Side chains at the interface of an antibody and a winged helix domain

The target is a winged helix-turn-helix domain-containing protein from Bacilli, possibly represented here by a single domain.

Target sequence: SKEYKLLVFLMEHPNRVWNKEELFESVWGFDALDTEVSTVFVHIKRIREKLKKANLSDSPIETLWGSGYRFNR

The binder is an antibody Fv, whose heavy and light chain residues carry the prefixes H: and L:. Unprefixed residues belong to the target, and numbering is sequential along each chain.

Starting design: VH: EVQLVESGGGLVQPGGSLRLSCAASGYIIEDYPMNWVRQAPGKGLEWVGWILPKYGTTTYAADFKRRFTFSLDTSKSTAYLQMNSLRAEDTAVYYCAKLYYGKYDDIRSLDVWGQGTLVTVSS VL: DIQLTQSPSSLSASVGDRVTITCSASQDIDDNLNWYQQKPGKAPKVLIYFADRLQSGVPSRFSGSGSGTDFTLTISSLQPEDFATYYCQQDFDELITFGQGTKVEIK

Modelled complex:
Amino acid sequence: SKEYKLLVFLMEHPNRVWNKEELFESVWGFDALDTEVSTVFVHIKRIREKLKKANLSDSPIETLWGSGYRFNR
Amino acid sequence: EVQLVESGGGLVQPGGSLRLSCAASGYIIEDYPMNWVRQAPGKGLEWVGWILPKYGTTTYAADFKRRFTFSLDTSKSTAYLQMNSLRAEDTAVYYCAKLYYGKYDDIRSLDVWGQGTLVTVSS
Amino acid sequence: DIQLTQSPSSLSASVGDRVTITCSASQDIDDNLNWYQQKPGKAPKVLIYFADRLQSGVPSRFSGSGSGTDFTLTISSLQPEDFATYYCQQDFDELITFGQGTKVEIK
């Protein structure tokens, strides 16, 4: 799924800030027509919800407004 | 206590310019986007754009990109809205509003607003 | 551009009434919708964020619901101090728009 691919991509590049365009291109590629109604931050939110259900007390993914997202390790 | 105070509004002729100020206190201005929102008399709220003070990064609603410019002076904890080539339709109360967001995106809102400053564009 | 359309534009209700205001988005915005109250001569204040979460200090008679494109603000028992104009606001993808507003008048 795109959620899984996005999580794996972020985990493989810890402590680096990725903007939404970089994440979109890396995970959705140029098959974007089917995913134009979805955005990176909706998928990040879904990932955070699933991680919360797995009893993680702190989200490993940080939002940096205007800059993007960072997986903290 | 977090407070925002706008100033600099007044009467200006069409084609003129005006700079509004938004003085912030009670928080670290660099940490949160500062938004400008206007409201024409008897009308609804219209978002103008935001500036993220830490990096000076700006985003404008499409209608304002050419005529309005955001800036800031972090030493004075003050954000500015420079308005040029003003038109009658720019007559409005102008608010600044702090966007609060949690680092885990668990809260997001325009949580503190100033009282607004009136700009009247009339010959 | 994401457009937000509120309904109704205005309404009149009595103290104690249940009031419902709707907001429709021109595209799916998930739950990225906030509700604001603005009293005459005052700046707006946030009531609800992320569609259904109550801002600290806001009375529990206010509630929000919805996701995707259709959202609702409910006042379970209208009070005299609830005379105001209510706005929905979206911040999908860091761009912001507001609905046109709904004026609530107390009879």

The site spans a helical face bearing Phe41, Val42, Lys45 and Arg48, a strand running through Thr63, and a loop holding Trp65 and Gly66. Every structure here, and every gain, loss or tie, is a computational estimate rather than a measurement. Each step alters the parent, meaning the best design so far.

Step 1 is H:R108Y/L:I29V/L:E94D. H:Arg108 and L:Glu94 both rest against Trp65, and the glutamate also hydrogen-bonds to the Gly66 backbone. L:Ile29 has no lasting target contact. Introducing these swaps is predicted to lower binding. The variant has no reliable pose, and the three effects cannot be separated.

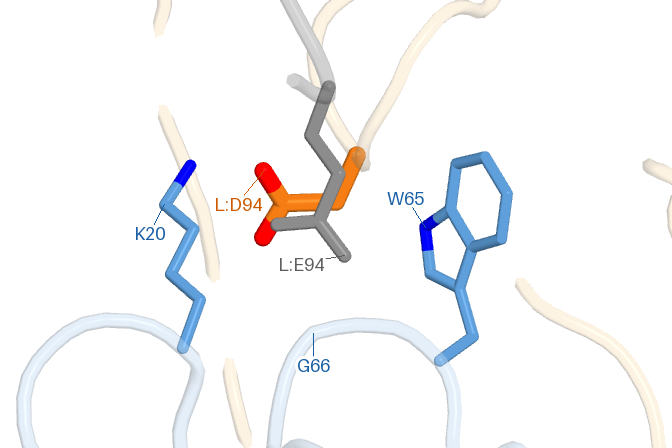
L:E94D beside Lys20, Trp65 and Gly66, with the old side chain gray, the new one orange and target residues blue. Dashes in these pictures mark polar contacts in a single prediction; only those that persist from model to model count as bonds in the text.

Step 2, H:R108T/L:D93S, replaces the arginine on Trp65 and an aspartate that grazes Lys20. I'd call the pair neutral for predicted binding, so the parent stays. The threonine only brushes Trp65, and the serine holds no contact. H:Leu52 now meets Trp65, which may compensate for the shorter side chain.

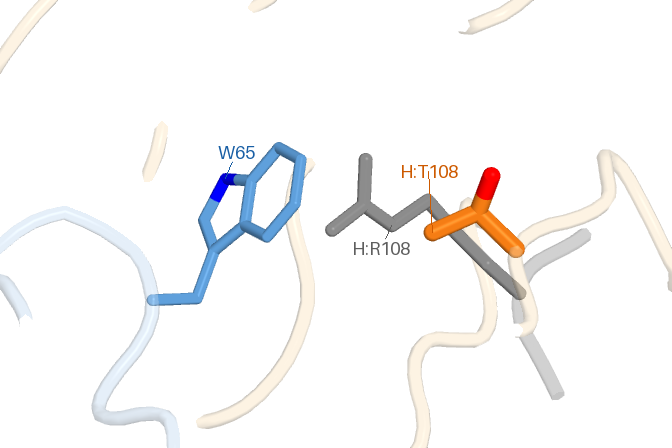
H:R108T beside Trp65.

Step 3 is H:P33L/H:R108L/L:D30Y. Both heavy chain residues lie against Trp65, while L:Asp30 touches Val42 and forms a salt bridge with Lys45. Predicted affinity is reduced. No dependable pose emerges, though crowding near Trp65 and loss of the charge pair are both plausible causes.

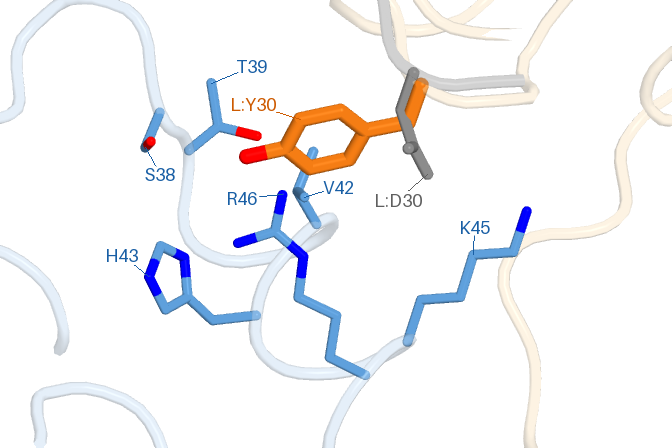
L:D30Y laid onto the parent's pose, near Val42, Lys45 and Arg46.

Step 4 makes L:E94D alone, changing the glutamate that reaches Trp65 and Gly66. This binder is a weaker predicted hit than the parent, and its placement is uncertain. Aspartate keeps the charge but is one methylene shorter, so reach probably matters. This swap could by itself explain step 1.

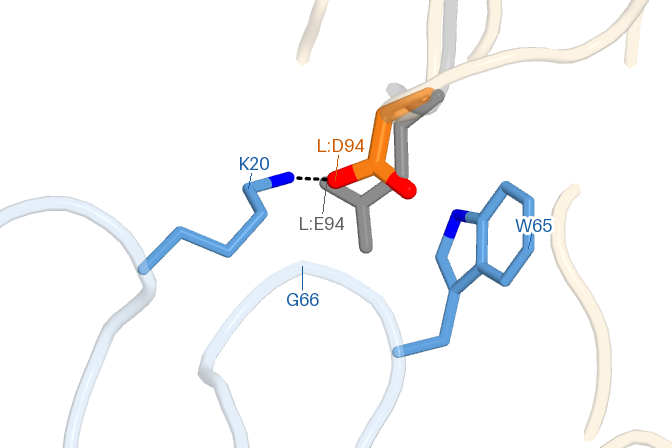
L:E94D near Lys20, Trp65 and Gly66.

Step 5 is L:D28G/L:D30E/L:N32F. L:Asp28 makes no steady contact, L:Asp30 meets Val42 and Lys45, and L:Asn32 touches Phe41. Carrying these swaps, the binder is expected to attach about as firmly, and the parent is kept. L:Glu30 lies on Ser38 and Val42 without the Lys45 salt bridge, and L:Phe32 still meets Phe41. A new salt bridge from H:Asp106 to Arg48 may offset the lost one.

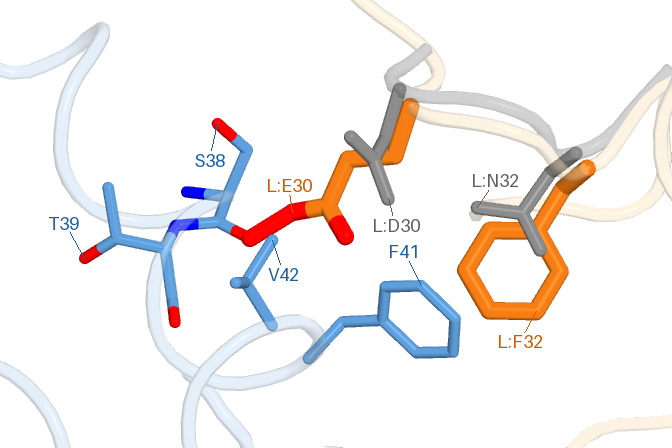
L:D30E/L:N32F with Ser38, Phe41 and Val42, the old binder laid onto the new pose.

Step 6 alters the binder by H:Y104I/H:R108Y/L:E94D. H:Tyr104 leans on Ser59 and hydrogen-bonds through its backbone to Arg48, while the other two residues flank Trp65. The modelled grip is greatly loosened, with no trustworthy pose. The drop exceeds that of step 1, which shares two swaps, so suspicion falls on H:Y104I.

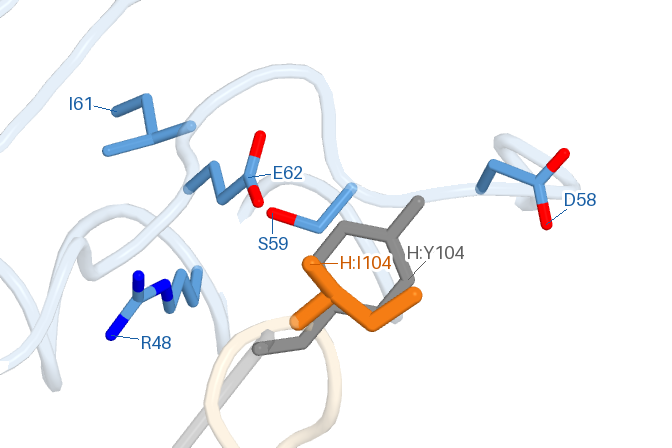
H:Y104I near Arg48, Ser59, Ile61 and Glu62.

Step 7 is H:Y104V/L:E94L/L:L95R. It replaces the tyrosine on Ser59, the glutamate at Trp65 and Gly66, and a leucine with no stable contact. Introducing these swaps is predicted to lower binding sharply, and the pose is unresolved. Leucine cannot form a side-chain hydrogen bond to Gly66, and valine offers less surface than tyrosine. Either could contribute.

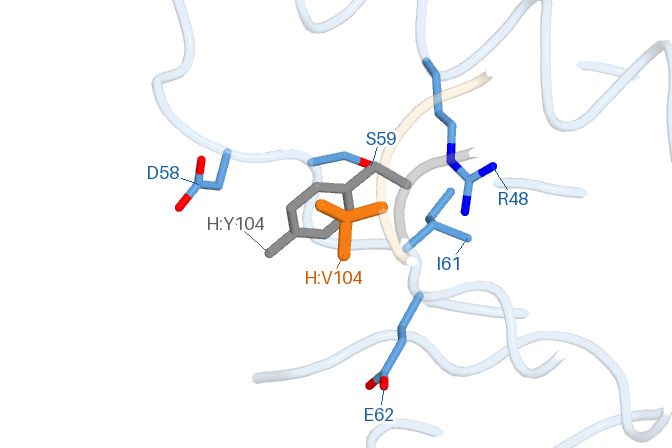
H:Y104V near Arg48, Ser59, Ile61 and Glu62.

Step 8 makes H:P33H, at the proline lying against Trp65. I'd call it a loser for predicted binding. There is no reliable pose to inspect, but histidine, like leucine in step 3, may be too bulky for the space beside the tryptophan.

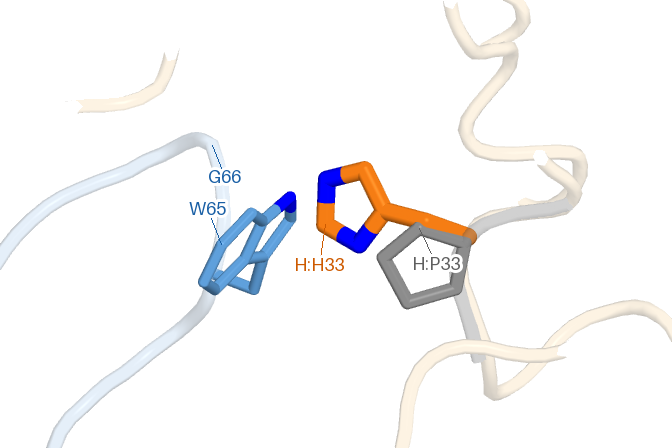
H:P33H laid onto the parent's pose, beside Trp65 and Gly66.

Step 9 makes H:D106E, at a residue in the third heavy chain binding loop with no steady hold on the target. Predicted affinity is improved, and this variant becomes the parent. The glutamate has no steady contact either, so the contacts do not explain the gain.

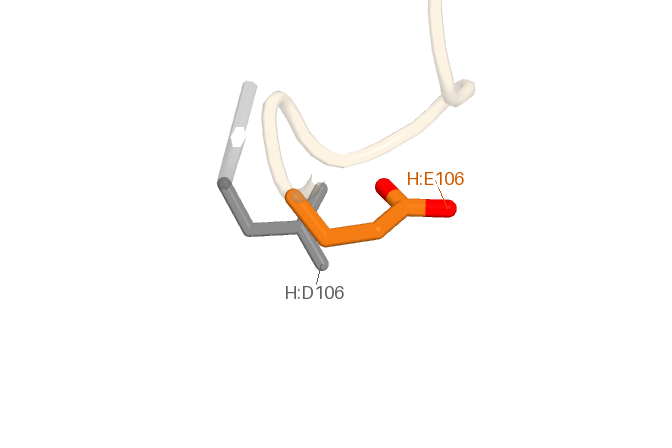
H:D106E, with no target residue close enough to draw.

Step 10 makes L:E94G, removing the side chain that meets Trp65 and Gly66. This binder is a far weaker predicted hit than the parent and has no well-defined pose. Glycine gives up the packing and adds backbone flexibility. Together with step 4, this suggests that the full length of the glutamate is needed.

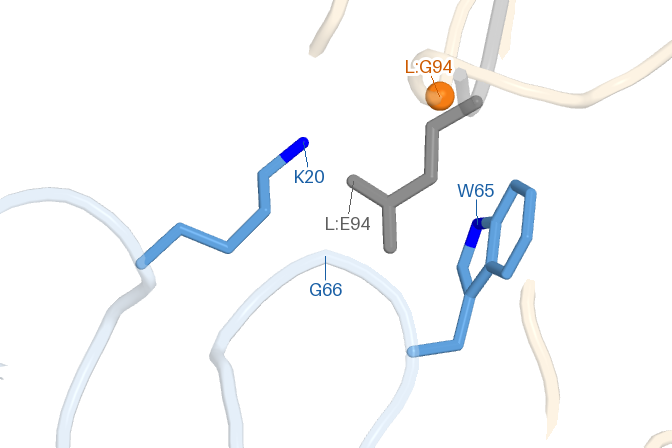
L:E94G near Lys20, Trp65 and Gly66.

Step 11 is H:Y104L/L:F92P. In the current parent, H:Tyr104 covers Ser59, Ile61 and Glu62, and L:Phe92 touches Ser38 and Phe41. Carrying both swaps, the binder should attach about as firmly by prediction, so the parent stands. The leucine keeps Ser59 and the proline keeps Phe41. L:Asp30 loses its Lys45 salt bridge, while the L:Asp93 backbone gains a hydrogen bond to Lys20. Tyrosine is apparently replaceable here. Leucine, unlike isoleucine and valine, does not branch at the beta carbon and may suit the loop better.

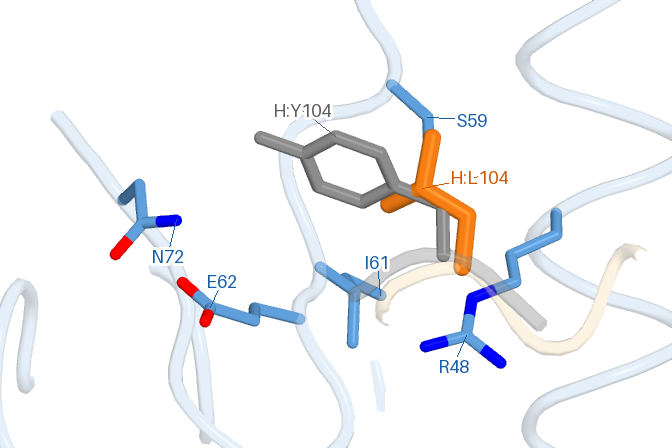
H:Y104L near Arg48, Ser59, Ile61 and Glu62.

Step 12 alters the binder by L:I29V/L:N32W. The isoleucine stays clear of the target, and the asparagine touches only Phe41. The modelled grip is tightened, and both swaps pass into the new parent. L:Trp32 spreads across Phe41, Val42 and Lys45, while L:Val29 makes no contact. H:Glu106 now meets Lys45, and H:Asp105 trades its Arg48 salt bridge for a backbone hydrogen bond. The broad indole ring probably covers this greasy patch better than asparagine or phenylalanine does, although the swap is not tested alone.

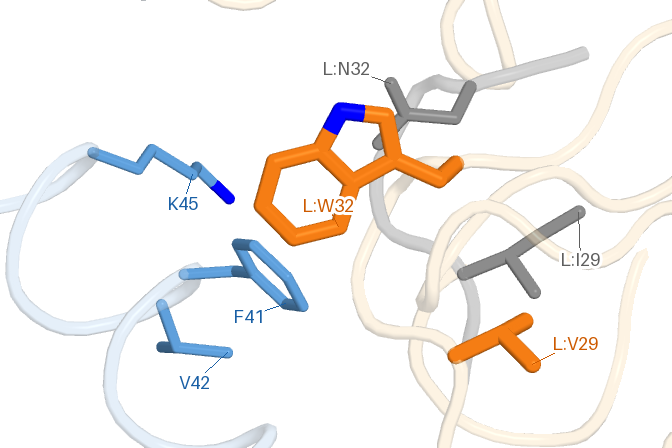
L:I29V/L:N32W with Phe41, Val42 and Lys45.

Step 13 is L:W32L/L:F92H. The tryptophan spans Phe41, Val42 and Lys45, and the phenylalanine now sits on Ser38 and Val42. Introducing the pair is predicted to lower binding. The leucine reaches only Phe41, and the histidine merely skims Thr39. Both let go of Val42, so reduced nonpolar cover of the helix is the likely cost.

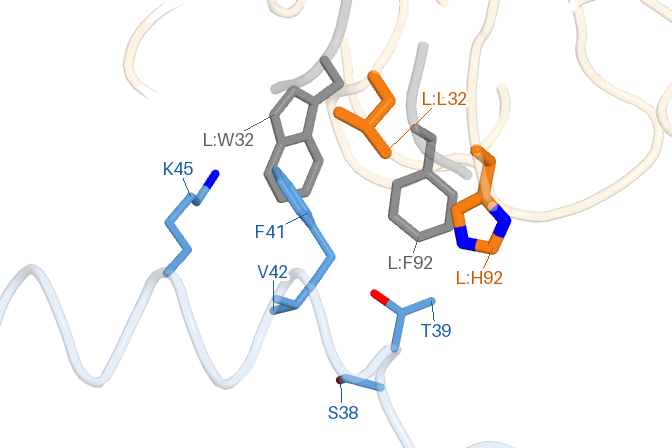
L:W32L/L:F92H with Ser38, Thr39, Phe41, Val42 and Lys45.

Step 14 is H:T58Q/H:K103F/L:A51T. Only H:Lys103 engages the target, hydrogen-bonding through its backbone to Arg48 and to the Thr63 backbone. I'd call this set a winner for predicted binding, and it becomes the parent. H:Phe103 keeps the same bonds, and the other two positions remain out of contact. The contacts offer no explanation, and no single swap can take the credit.

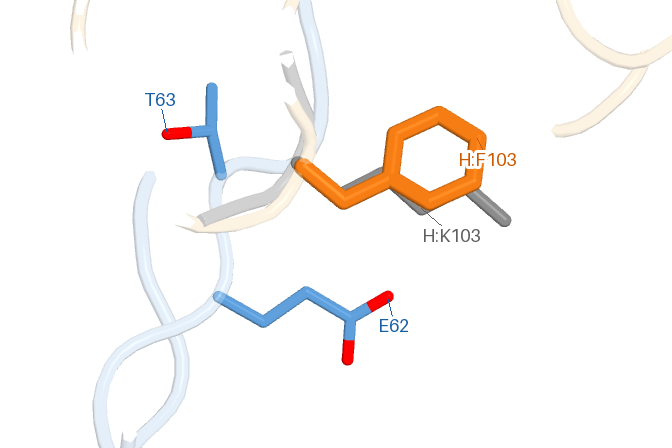
H:K103F beside Glu62 and Thr63.

Step 15 is H:L52N/H:Y104I. The leucine rests on Trp65, and the tyrosine on Ser59, Ile61 and Glu62. Predicted affinity is greatly reduced. H:Asn52 exchanges packing for a hydrogen bond to the Trp65 backbone, and H:Ile104 touches Asp58 and Ser59 but leaves the strand. Lost nonpolar contact at either position, or beta branching again, may be responsible.

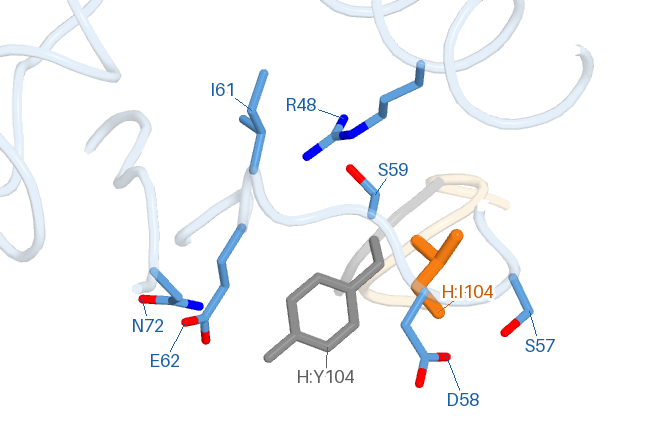
H:Y104I near Asp58, Ser59, Ile61 and Glu62.

The best design is the parent from step 14, carrying H:T58Q/H:K103F/H:D106E/L:I29V/L:N32W/L:A51T. It is predicted to bind far better than the start, with a confidently modelled interface.

Final design: VH: EVQLVESGGGLVQPGGSLRLSCAASGYIIEDYPMNWVRQAPGKGLEWVGWILPKYGTQTYAADFKRRFTFSLDTSKSTAYLQMNSLRAEDTAVYYCAKLYYGFYDEIRSLDVWGQGTLVTVSS VL: DIQLTQSPSSLSASVGDRVTITCSASQDVDDWLNWYQQKPGKAPKVLIYFTDRLQSGVPSRFSGSGSGTDFTLTISSLQPEDFATYYCQQDFDELITFGQGTKVEIK

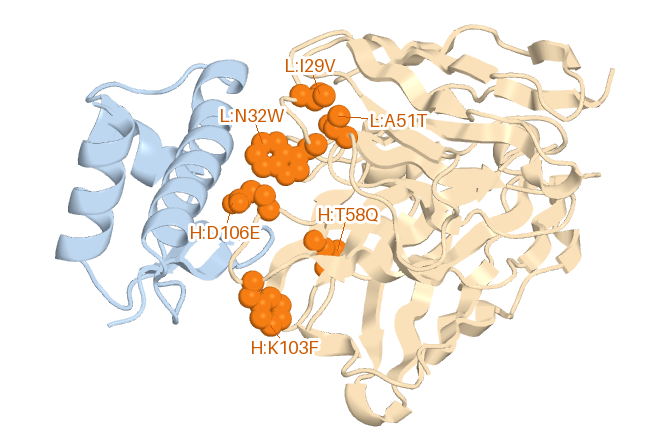
The final complex, with the target pale blue, the binder pale orange and side chains that differ from the start as orange spheres.

The predictions favor enclosing Trp65 with a compact H:Pro33 and the nonpolar surfaces of H:Trp50, H:Leu52, H:Leu99 and H:Tyr101. H:Arg108 joins them but seems less essential. L:Glu94 is best left intact, since it reaches both Trp65 and the Gly66 backbone.

On the helix, the models prefer a broad aromatic at L:32, with L:Phe92 alongside. Acidic residues complement the nearby positive charges: L:Asp30 and L:Asp31 pair with Lys45, and in the final model H:Glu106 pairs with Arg48. Along the strand, H:103 contributes backbone hydrogen bonds, and H:104 suits tyrosine or possibly leucine.

The predictions argue against shortening L:94 or enlarging H:33. Less certainly, because those swaps come in groups, they also disfavor beta-branched residues at H:104 and thinning the nonpolar cover over Val42.